# A nanobody against a bacterial quinol monooxygenase

An arginine stands out on one face of this bacterial quinol monooxygenase, its long, positively charged side chain projecting from a helix beside a run of hydrophobic residues. That face was the site for a 116-residue nanobody (VHH). The structures and binding effects described here were all inferred by computation, and none was observed experimentally.

Target sequence: MSDSKLYVIARVIASIDRIEETRELMVSLLEPTRRENGCIRYDLFQNRENPAEFTFIEEWQDQASLDAHLASPHIRDAIAKLPSLFVSGPVITLYDPVS

Starting nanobody: EVKLVESGGGLVQPGGSLRLSCAASGSISGALLMGWYRQTPGKQRDLVADITGSGLTSYGDSVKGRFTISRDNTKNTVYLQMNSLKPEDTAVYYCYGLFPSNPGYWGQGTQVTVSS

Here is the predicted structure of the unmutated complex.
């Protein structure tokens, strides 16, 4: 059913000289995203061993909620900045719970 | 890996039309998001139009009503129909695709010039 919850991990790797700028952008997505309908979880982590790597751990009510998120103004603004900030990413992967 | 190749740019008079194509090297049926951004020298890229995996479309304010994004999953191609072109639409147009478990991909860009 397309209405099943979605579990998402999104990872980006910032350019080494843009880590702080990237962190600020990623943090700025938290509140607008958490206010979206269907956003169950949206948490940001920075890799302890590689500070250029940022990971979102996300949970969405259904596919429609994830689609609306990807079309949101705050995500569109972030995509516009990607060429100047990232070496790699975003890589977005959907998961099924194993249990 | 998916490569994106834009085509259809060129020189056109104000009021004219162009249709841009973004051909993907693989299936687009699983794409999370595909779209078009544009850039003028010295500025960041701005959204022109995008379409999600479920078909939800969005448009930048300056192109709404004049441009239409569509996709053809059988041809693995996303289109941007641009009508009523204005000099302000002059830019390099980039295709962007976001696919599960892959980095987001940008095309190389195609120049659109609207000249009176």
């Amino acid at each position: 059913m397309s209405d099943s919850k979605l579990y998402v991990i999104a990872r980006v790797i910032a350019s080494i000289d843009r880590i702080e700028e990237t962190r600020e952008l990623m943090v700025s997505l938290l509140e607008p995203t958490r206010r979206e309908n269907g956003c169950i979880r949206y948490d940001l982590f920075q890799n302890r061993e590689n500070p250029a790597e940022f990971t979102f751990i996300e949970e969405w009510q259904d596919q429609a909620s994830l689609d609306a998120h990807l079309a949101s103004p705050h995500i569109r603004d972030a995509i516009a900045k990607l060429p100047s900030l990232f070496v790699s990413g975003p890589v977005i992967t959907l998961y099924d719970p194993v249990s | 890996e998916v490569k994106l190749v834009e085509s259809g740019g060129g020189l056109v008079q104000p009021g004219g039309s162009l249709r841009l194509s973004c051909a993907a090297s693989g299936s687009i049926s699983g794409a999370l998001l595909m779209g078009w951004y544009r850039q003028t020298p010295g500025k960041q890229r701005d959204l022109v139009a995008d379409i999600t995996g479920s078909g939800l479309t969005s448009y930048g304010d300056s192109v709404k009503g004049r441009f239409t994004i569509s996709r053809d999953n059988t041809k693995n191609t996303v289109y941007l129909q641009m009508n009523s072109l204005k000099p302000e639409d002059t830019a390099v147009y980039y295709c962007y695709g976001l696919f599960p478990s892959n980095p987001g991909y940008w095309g190389q860009g195609t120049q659109v010039t609207v000249s009176s």

Residues are numbered sequentially along each chain, without an antibody numbering scheme. In the starting model, the nanobody's CDR2 met the target's D67 and R76, while its framework lay against the helical stretch from R76 to P83. CDR3 formed backbone hydrogen bonds with the target's P90 and I92, where a loop runs into a strand.

Every mutation was in the nanobody. Each mutant was built on, and compared with, the current lead: the best design up to that point, initially the starting sequence.

## S58E

S58E, in CDR2, left predicted affinity about the same. Serine had rested against the target's R76, whereas glutamate formed a salt bridge with it and packed on A71. An exposed ion pair may barely repay the cost of stripping water from its charges. The mutation was not kept.

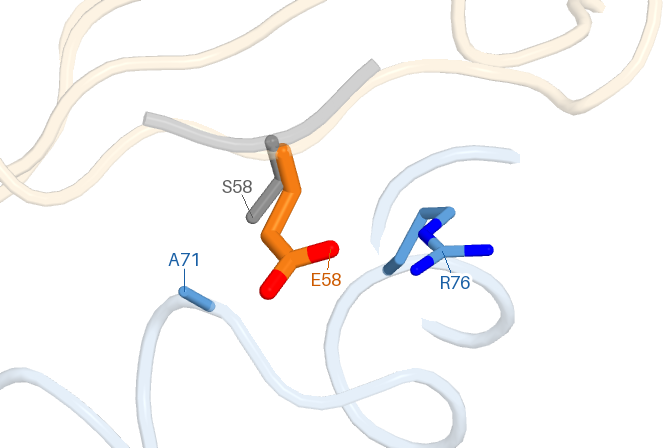
S58E beside the target's A71 and R76, with the old side chain gray, the new one orange and target residues blue. Throughout, dashed lines are the polar contacts of just the one model drawn; the discussion ignores those that don't recur across predictions.

## Y96V

Y96V, at the base of CDR3, made little difference to predicted affinity. Tyrosine had packed on the target's I79 and L82, but the shorter valine only grazed I79. Elsewhere, the nanobody's P103 gained contact with the target's G89, and its L98 lost I92. The ring appeared dispensable, though the current lead retained it.

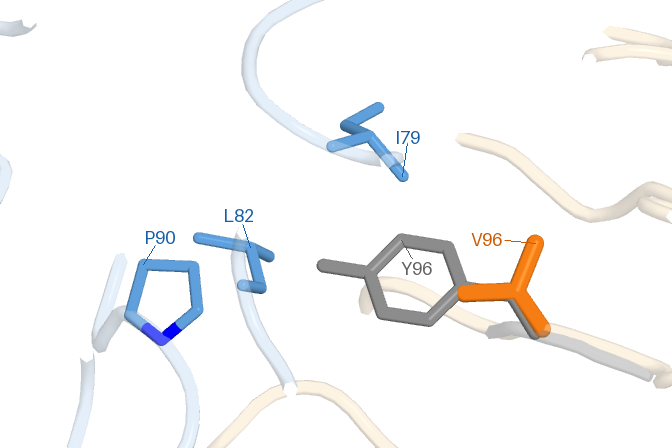
Y96V with the target's I79, L82 and P90.

## Y59F

Predicted affinity held steady with Y59F in CDR2. Both rings merely brushed the target's R76, so the deleted hydroxyl probably had no job at the interface. Tyrosine stayed.

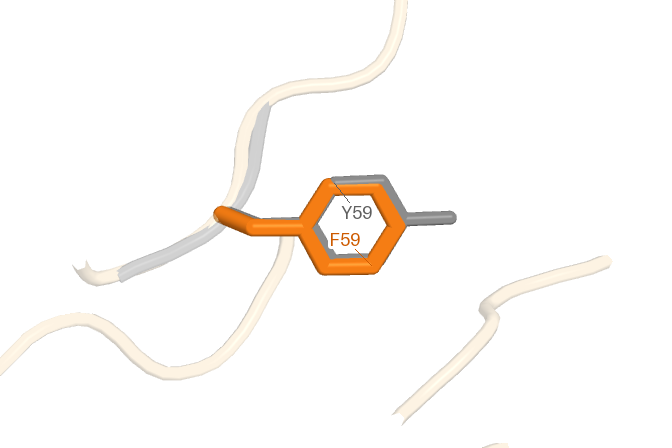
Y59F, with no target residue near enough to be drawn.

## T52K

T52K, also in CDR2, had no clear effect on predicted affinity and was set aside. Lysine packed on the target's D67 just as threonine had. Although the two charges were opposite, no salt bridge appeared.

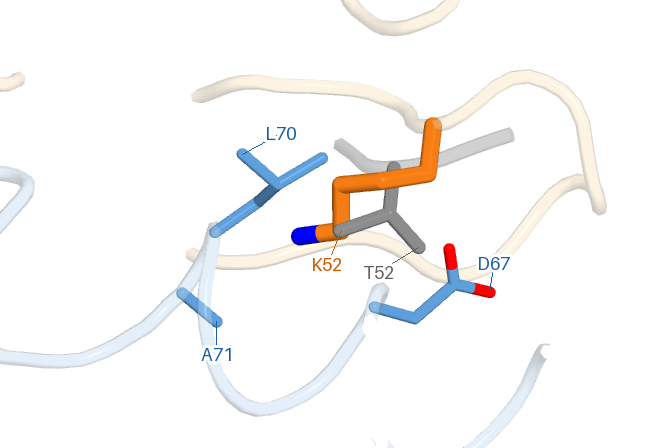
T52K with the target's D67, L70 and A71.

## L98H

With L98H in CDR3, predicted affinity fell. Leucine had packed on the target's I92. Histidine kept that contact, added P90 and hydrogen-bonded to the P90 backbone. Burying a polar ring among nonpolar side chains may have cost more than the bond returned, and leucine remained.

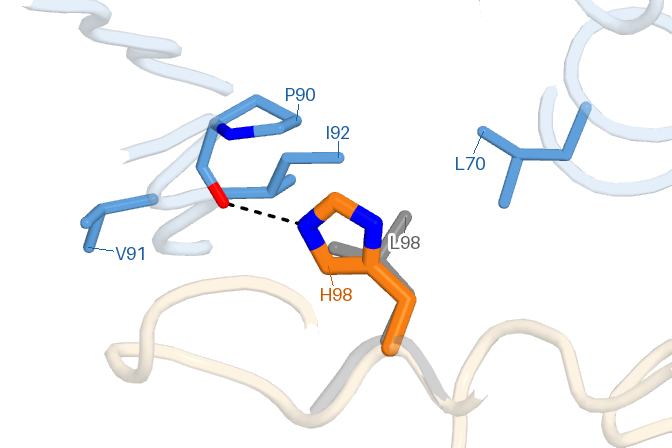
L98H with the target's L70, P90, V91 and I92.

## L33Y

L33Y, in CDR1, raised predicted affinity. Leucine had hardly reached the target's L70 and I79, while tyrosine packed on both, suggesting that the larger ring filled a hydrophobic gap. The nanobody's L98 also gained contact with the target's P90, although its Y37 lost a hydrogen bond to the R76 backbone. This mutant became the current lead.

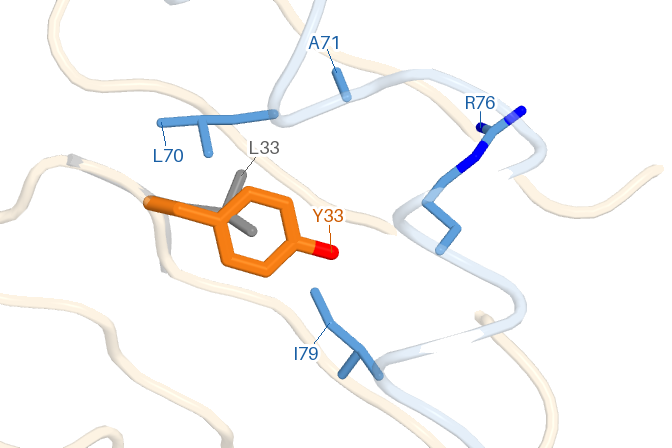
L33Y with the target's L70, A71, R76 and I79.

## D50E/S58I

The CDR2 pair D50E/S58I sent predicted affinity down sharply. Aspartate had lightly touched the target's R76, but glutamate packed on A71 instead. Serine had skimmed both residues, and isoleucine skimmed only A71. The nanobody's Y37 regained its bond to the R76 backbone. Losing two faint arginine contacts hardly explains so large a drop, and neither mutation could be blamed alone. Both were discarded.

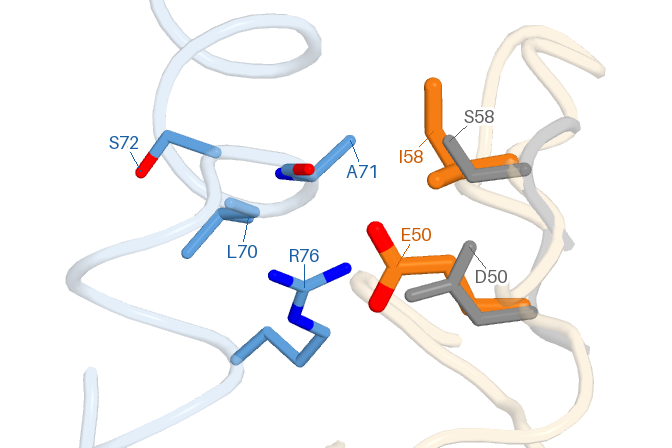
D50E/S58I with the target's L70, A71, S72 and R76.

## Y33M/S58E

Predicted affinity fell with Y33M/S58E. Methionine held on to the target's I79 but gave up tyrosine's contact with L70, while glutamate replaced serine's faint contacts with a salt bridge to R76. The nanobody's L56 gained the target's A71, and its L98 lost P90. Since S58E alone had been neutral on the starting design, removing the ring was the likelier cause. Neither mutation was kept.

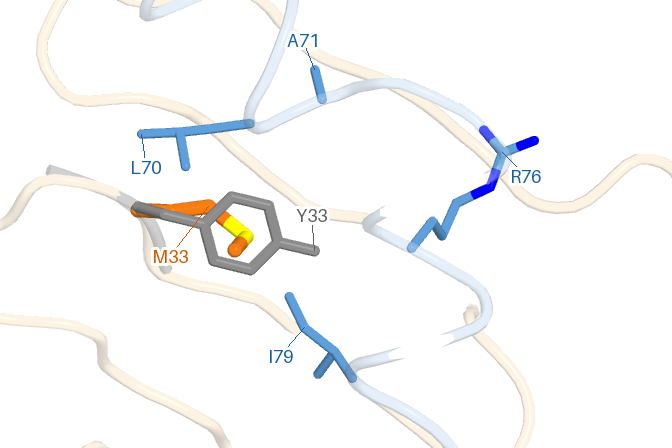
Y33M with the target's L70, A71, R76 and I79.

## Y96F/N102K

Y96F/N102K, both in CDR3, brought a rise in predicted affinity. Phenylalanine packed on the target's I79 and L82 as tyrosine had, and lysine, like asparagine, only skirted P90, V91 and I92. Farther away, the nanobody's D50 formed a salt bridge with the target's R76. That bridge may have helped, as may shedding a hydroxyl beside hydrophobic residues, but neither mutation was tested alone. Both joined L33Y in the current lead.

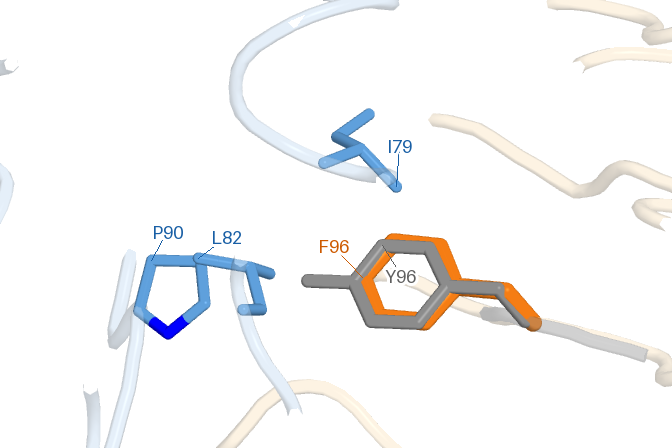
Y96F with the target's I79, L82 and P90.

## L32V/F99Y

L32V/F99Y lowered predicted affinity and was dropped. In CDR1, leucine had packed on the target's I92, whereas valine met L70 instead. In CDR3, both rings at position 99 made only glancing contact with I92. Weaker cover of the target's strand was a plausible cause, though the two mutations were not separated.

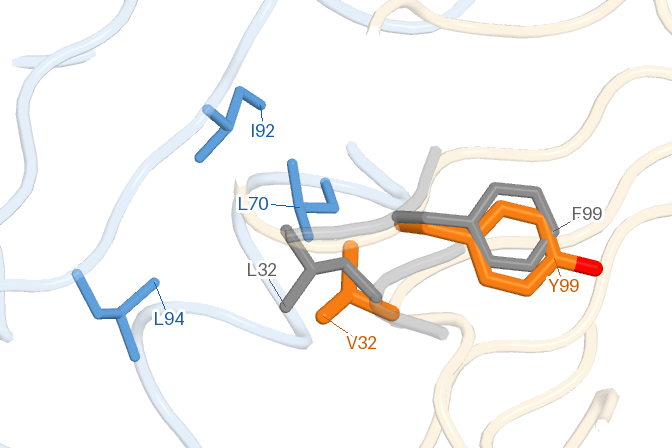
L32V/F99Y with the target's L70, I92 and L94.

## G104K

Predicted affinity fell steeply with G104K in CDR3. Lysine preserved glycine's backbone hydrogen bond to the target's P90 and added packing on G89 and P90, but the nanobody's L98 lost I92. The long, charged side chain may have unsettled the loop, although the contacts alone did not account for the size of the fall. Glycine stayed.

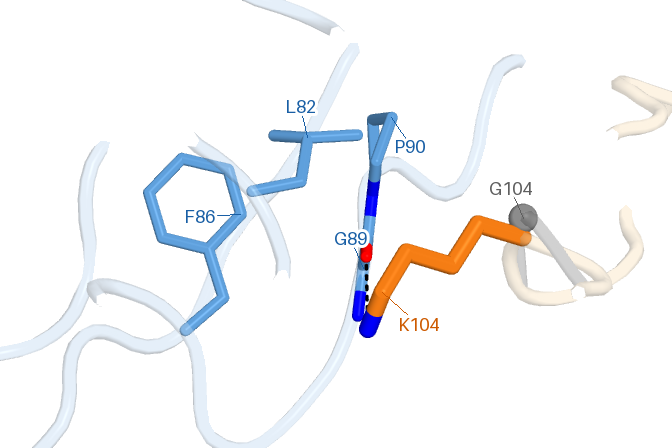
G104K with the target's L82, F86, G89 and P90.

## L56F

L56F, in CDR2, left predicted affinity essentially unchanged and was not adopted. Leucine had brushed the target's D67, A68 and A71, and phenylalanine found no stable contact. Extra hydrophobic bulk seemed to have nothing to settle against.

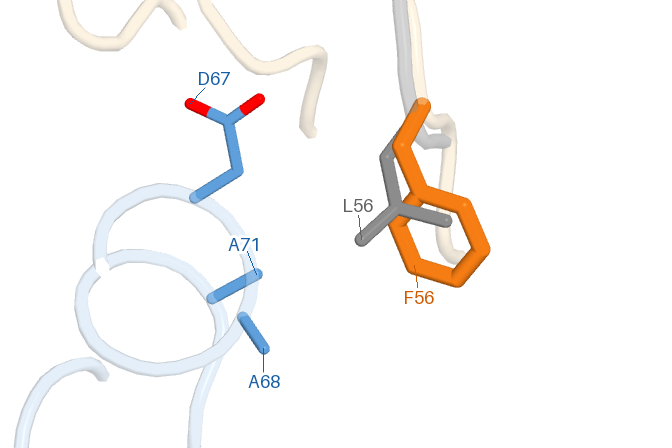
L56F with the target's D67, A68 and A71.

## F99W

With F99W, predicted affinity stayed roughly level. Tryptophan, like phenylalanine, scarcely reached the target's I92. The nanobody's L98 again lost its packing on I92, so that loss did not by itself signal a poorer design. The current lead was unchanged.

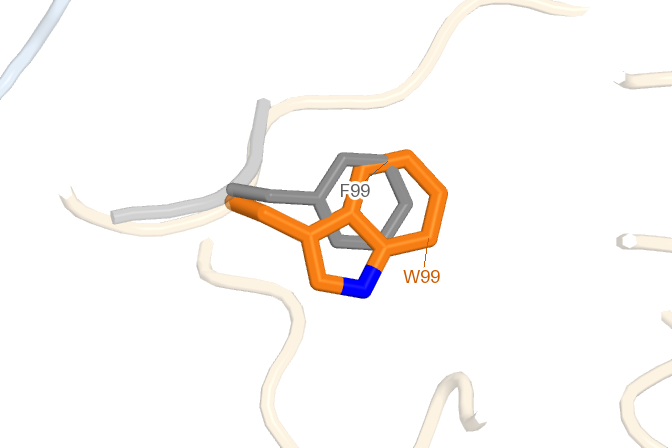
F99W, with no target residue within drawing range.

## P100F

P100F, in CDR3, reduced predicted affinity. Proline had only grazed the target's I92, while phenylalanine packed on L94, and the nanobody's L98 came away from I92. Proline restricts the backbone, so its value may have lain in shaping the loop. It was retained.

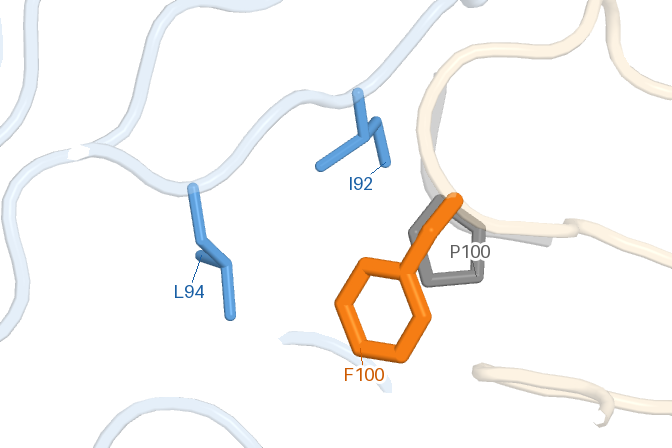
P100F with the target's I92 and L94.

## S58G

Predicted affinity rose with S58G. In the current lead, serine had hydrogen-bonded to the target's R76, yet glycine made only faint contact with it. The contacts therefore did not explain the gain. Removing the side chain may have eased the fit around the arginine or let CDR2 relax. S58G was carried forward into the current lead.

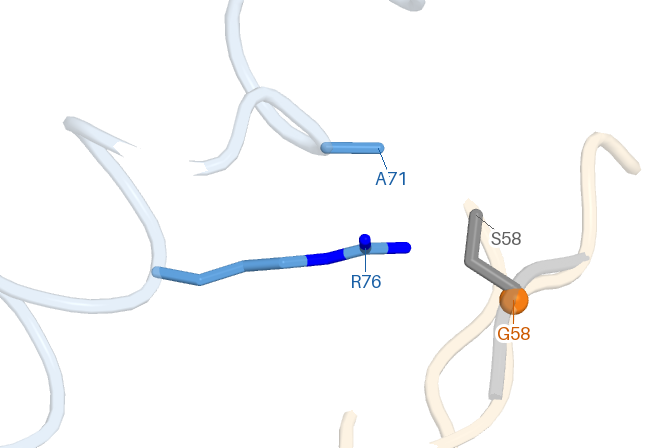
S58G beside the target's A71 and R76.

## T52N

T52N caused predicted affinity to fall. Threonine had packed on the target's D67, but asparagine barely met D67 and A68. Lysine had preserved that packing at no apparent cost, which suggested that losing it mattered. Threonine stayed.

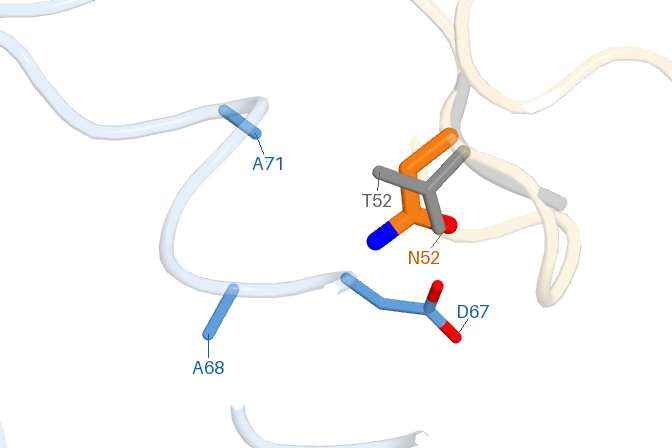
T52N with the target's D67, A68 and A71.

## T52R/F99M

With T52R/F99M, predicted affinity declined. Arginine kept threonine's packing on the target's D67 and added A71, but brought its positive charge close to R76. Methionine, like phenylalanine, only brushed I92. Repulsion was a reasonable suspect, since no such close approach had appeared with lysine, but F99M could also have contributed. Both were left out.

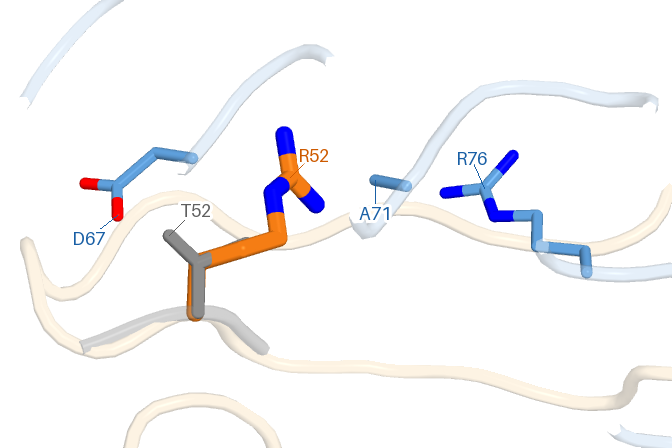
T52R with the target's D67, A71 and R76.

## L56N

L56N produced no clear shift in predicted affinity and was not kept. Asparagine lost leucine's light contacts with the target's D67, A68 and A71. With polar and aromatic replacements both neutral, this position appeared to contribute little.

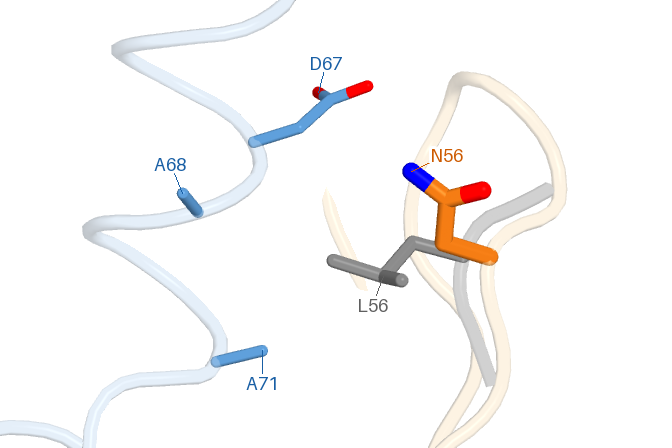
L56N with the target's D67, A68 and A71.

## L32F/G104H

Predicted affinity was about the same with L32F/G104H. Phenylalanine extended leucine's packing on the target's I92 to include L94. Histidine packed on the target's L82 and G89, trading glycine's backbone bond to P90 for a hydrogen bond to the G89 backbone. Position 104 could thus accept a side chain in this setting, although a gain from one mutation might have masked a loss from the other. The current lead stood.

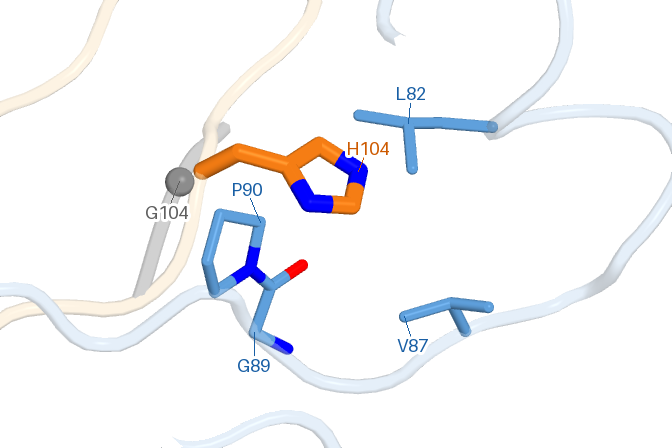
G104H with the target's L82, V87, G89 and P90.

## The resulting design

The best design overall was L33Y/S58G/Y96F/N102K. Its predicted affinity was far higher than that of the starting nanobody, and its interface was modelled with confidence.

Final nanobody: EVKLVESGGGLVQPGGSLRLSCAASGSISGALYMGWYRQTPGKQRDLVADITGSGLTGYGDSVKGRFTISRDNTKNTVYLQMNSLKPEDTAVYYCFGLFPSKPGYWGQGTQVTVSS

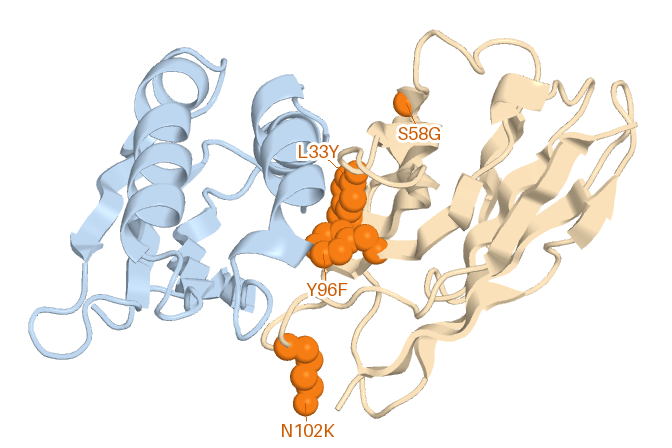
The whole final complex, with the target pale blue, the nanobody pale orange and side chains that differ from the start as orange spheres.

## What this target wants from a binder

On the target's hydrophobic helical surface, the predictions favored aromatic cover. The nanobody's Y33 bridged L70 and I79, the clearest packing gain from a single mutation. Its F96 lay on I79 and L82, although valine had been tolerated there, while framework residues Y37, R45 and W106 together covered I79, A80 and P83.

Around the target's R76, the favored arrangement was the nanobody's D50 as a salt-bridge partner, L47 for packing and glycine at position 58, where an acid brought no benefit. At the target's D67, it was threonine packing from position 52 and a hydrogen-bonding serine at 54.

Along the target's P90 to T93, the predictions favored keeping the backbone hydrogen bonds from the nanobody's S101 and G104, with P103 against V91, a leucine-sized or larger hydrophobe at 32 against I92, leucine at 98 and proline at 100. Nanobody positions 56, 59 and 99 offered little to gain.

The predictions argued most strongly against G104K and D50E/S58I, and also against histidine at 98, phenylalanine at 100, asparagine at 52 and, less certainly, a positive charge close to the target's R76. Several of those mutants added contacts while predicted affinity fell, so a new contact was best judged together with what it buried or displaced.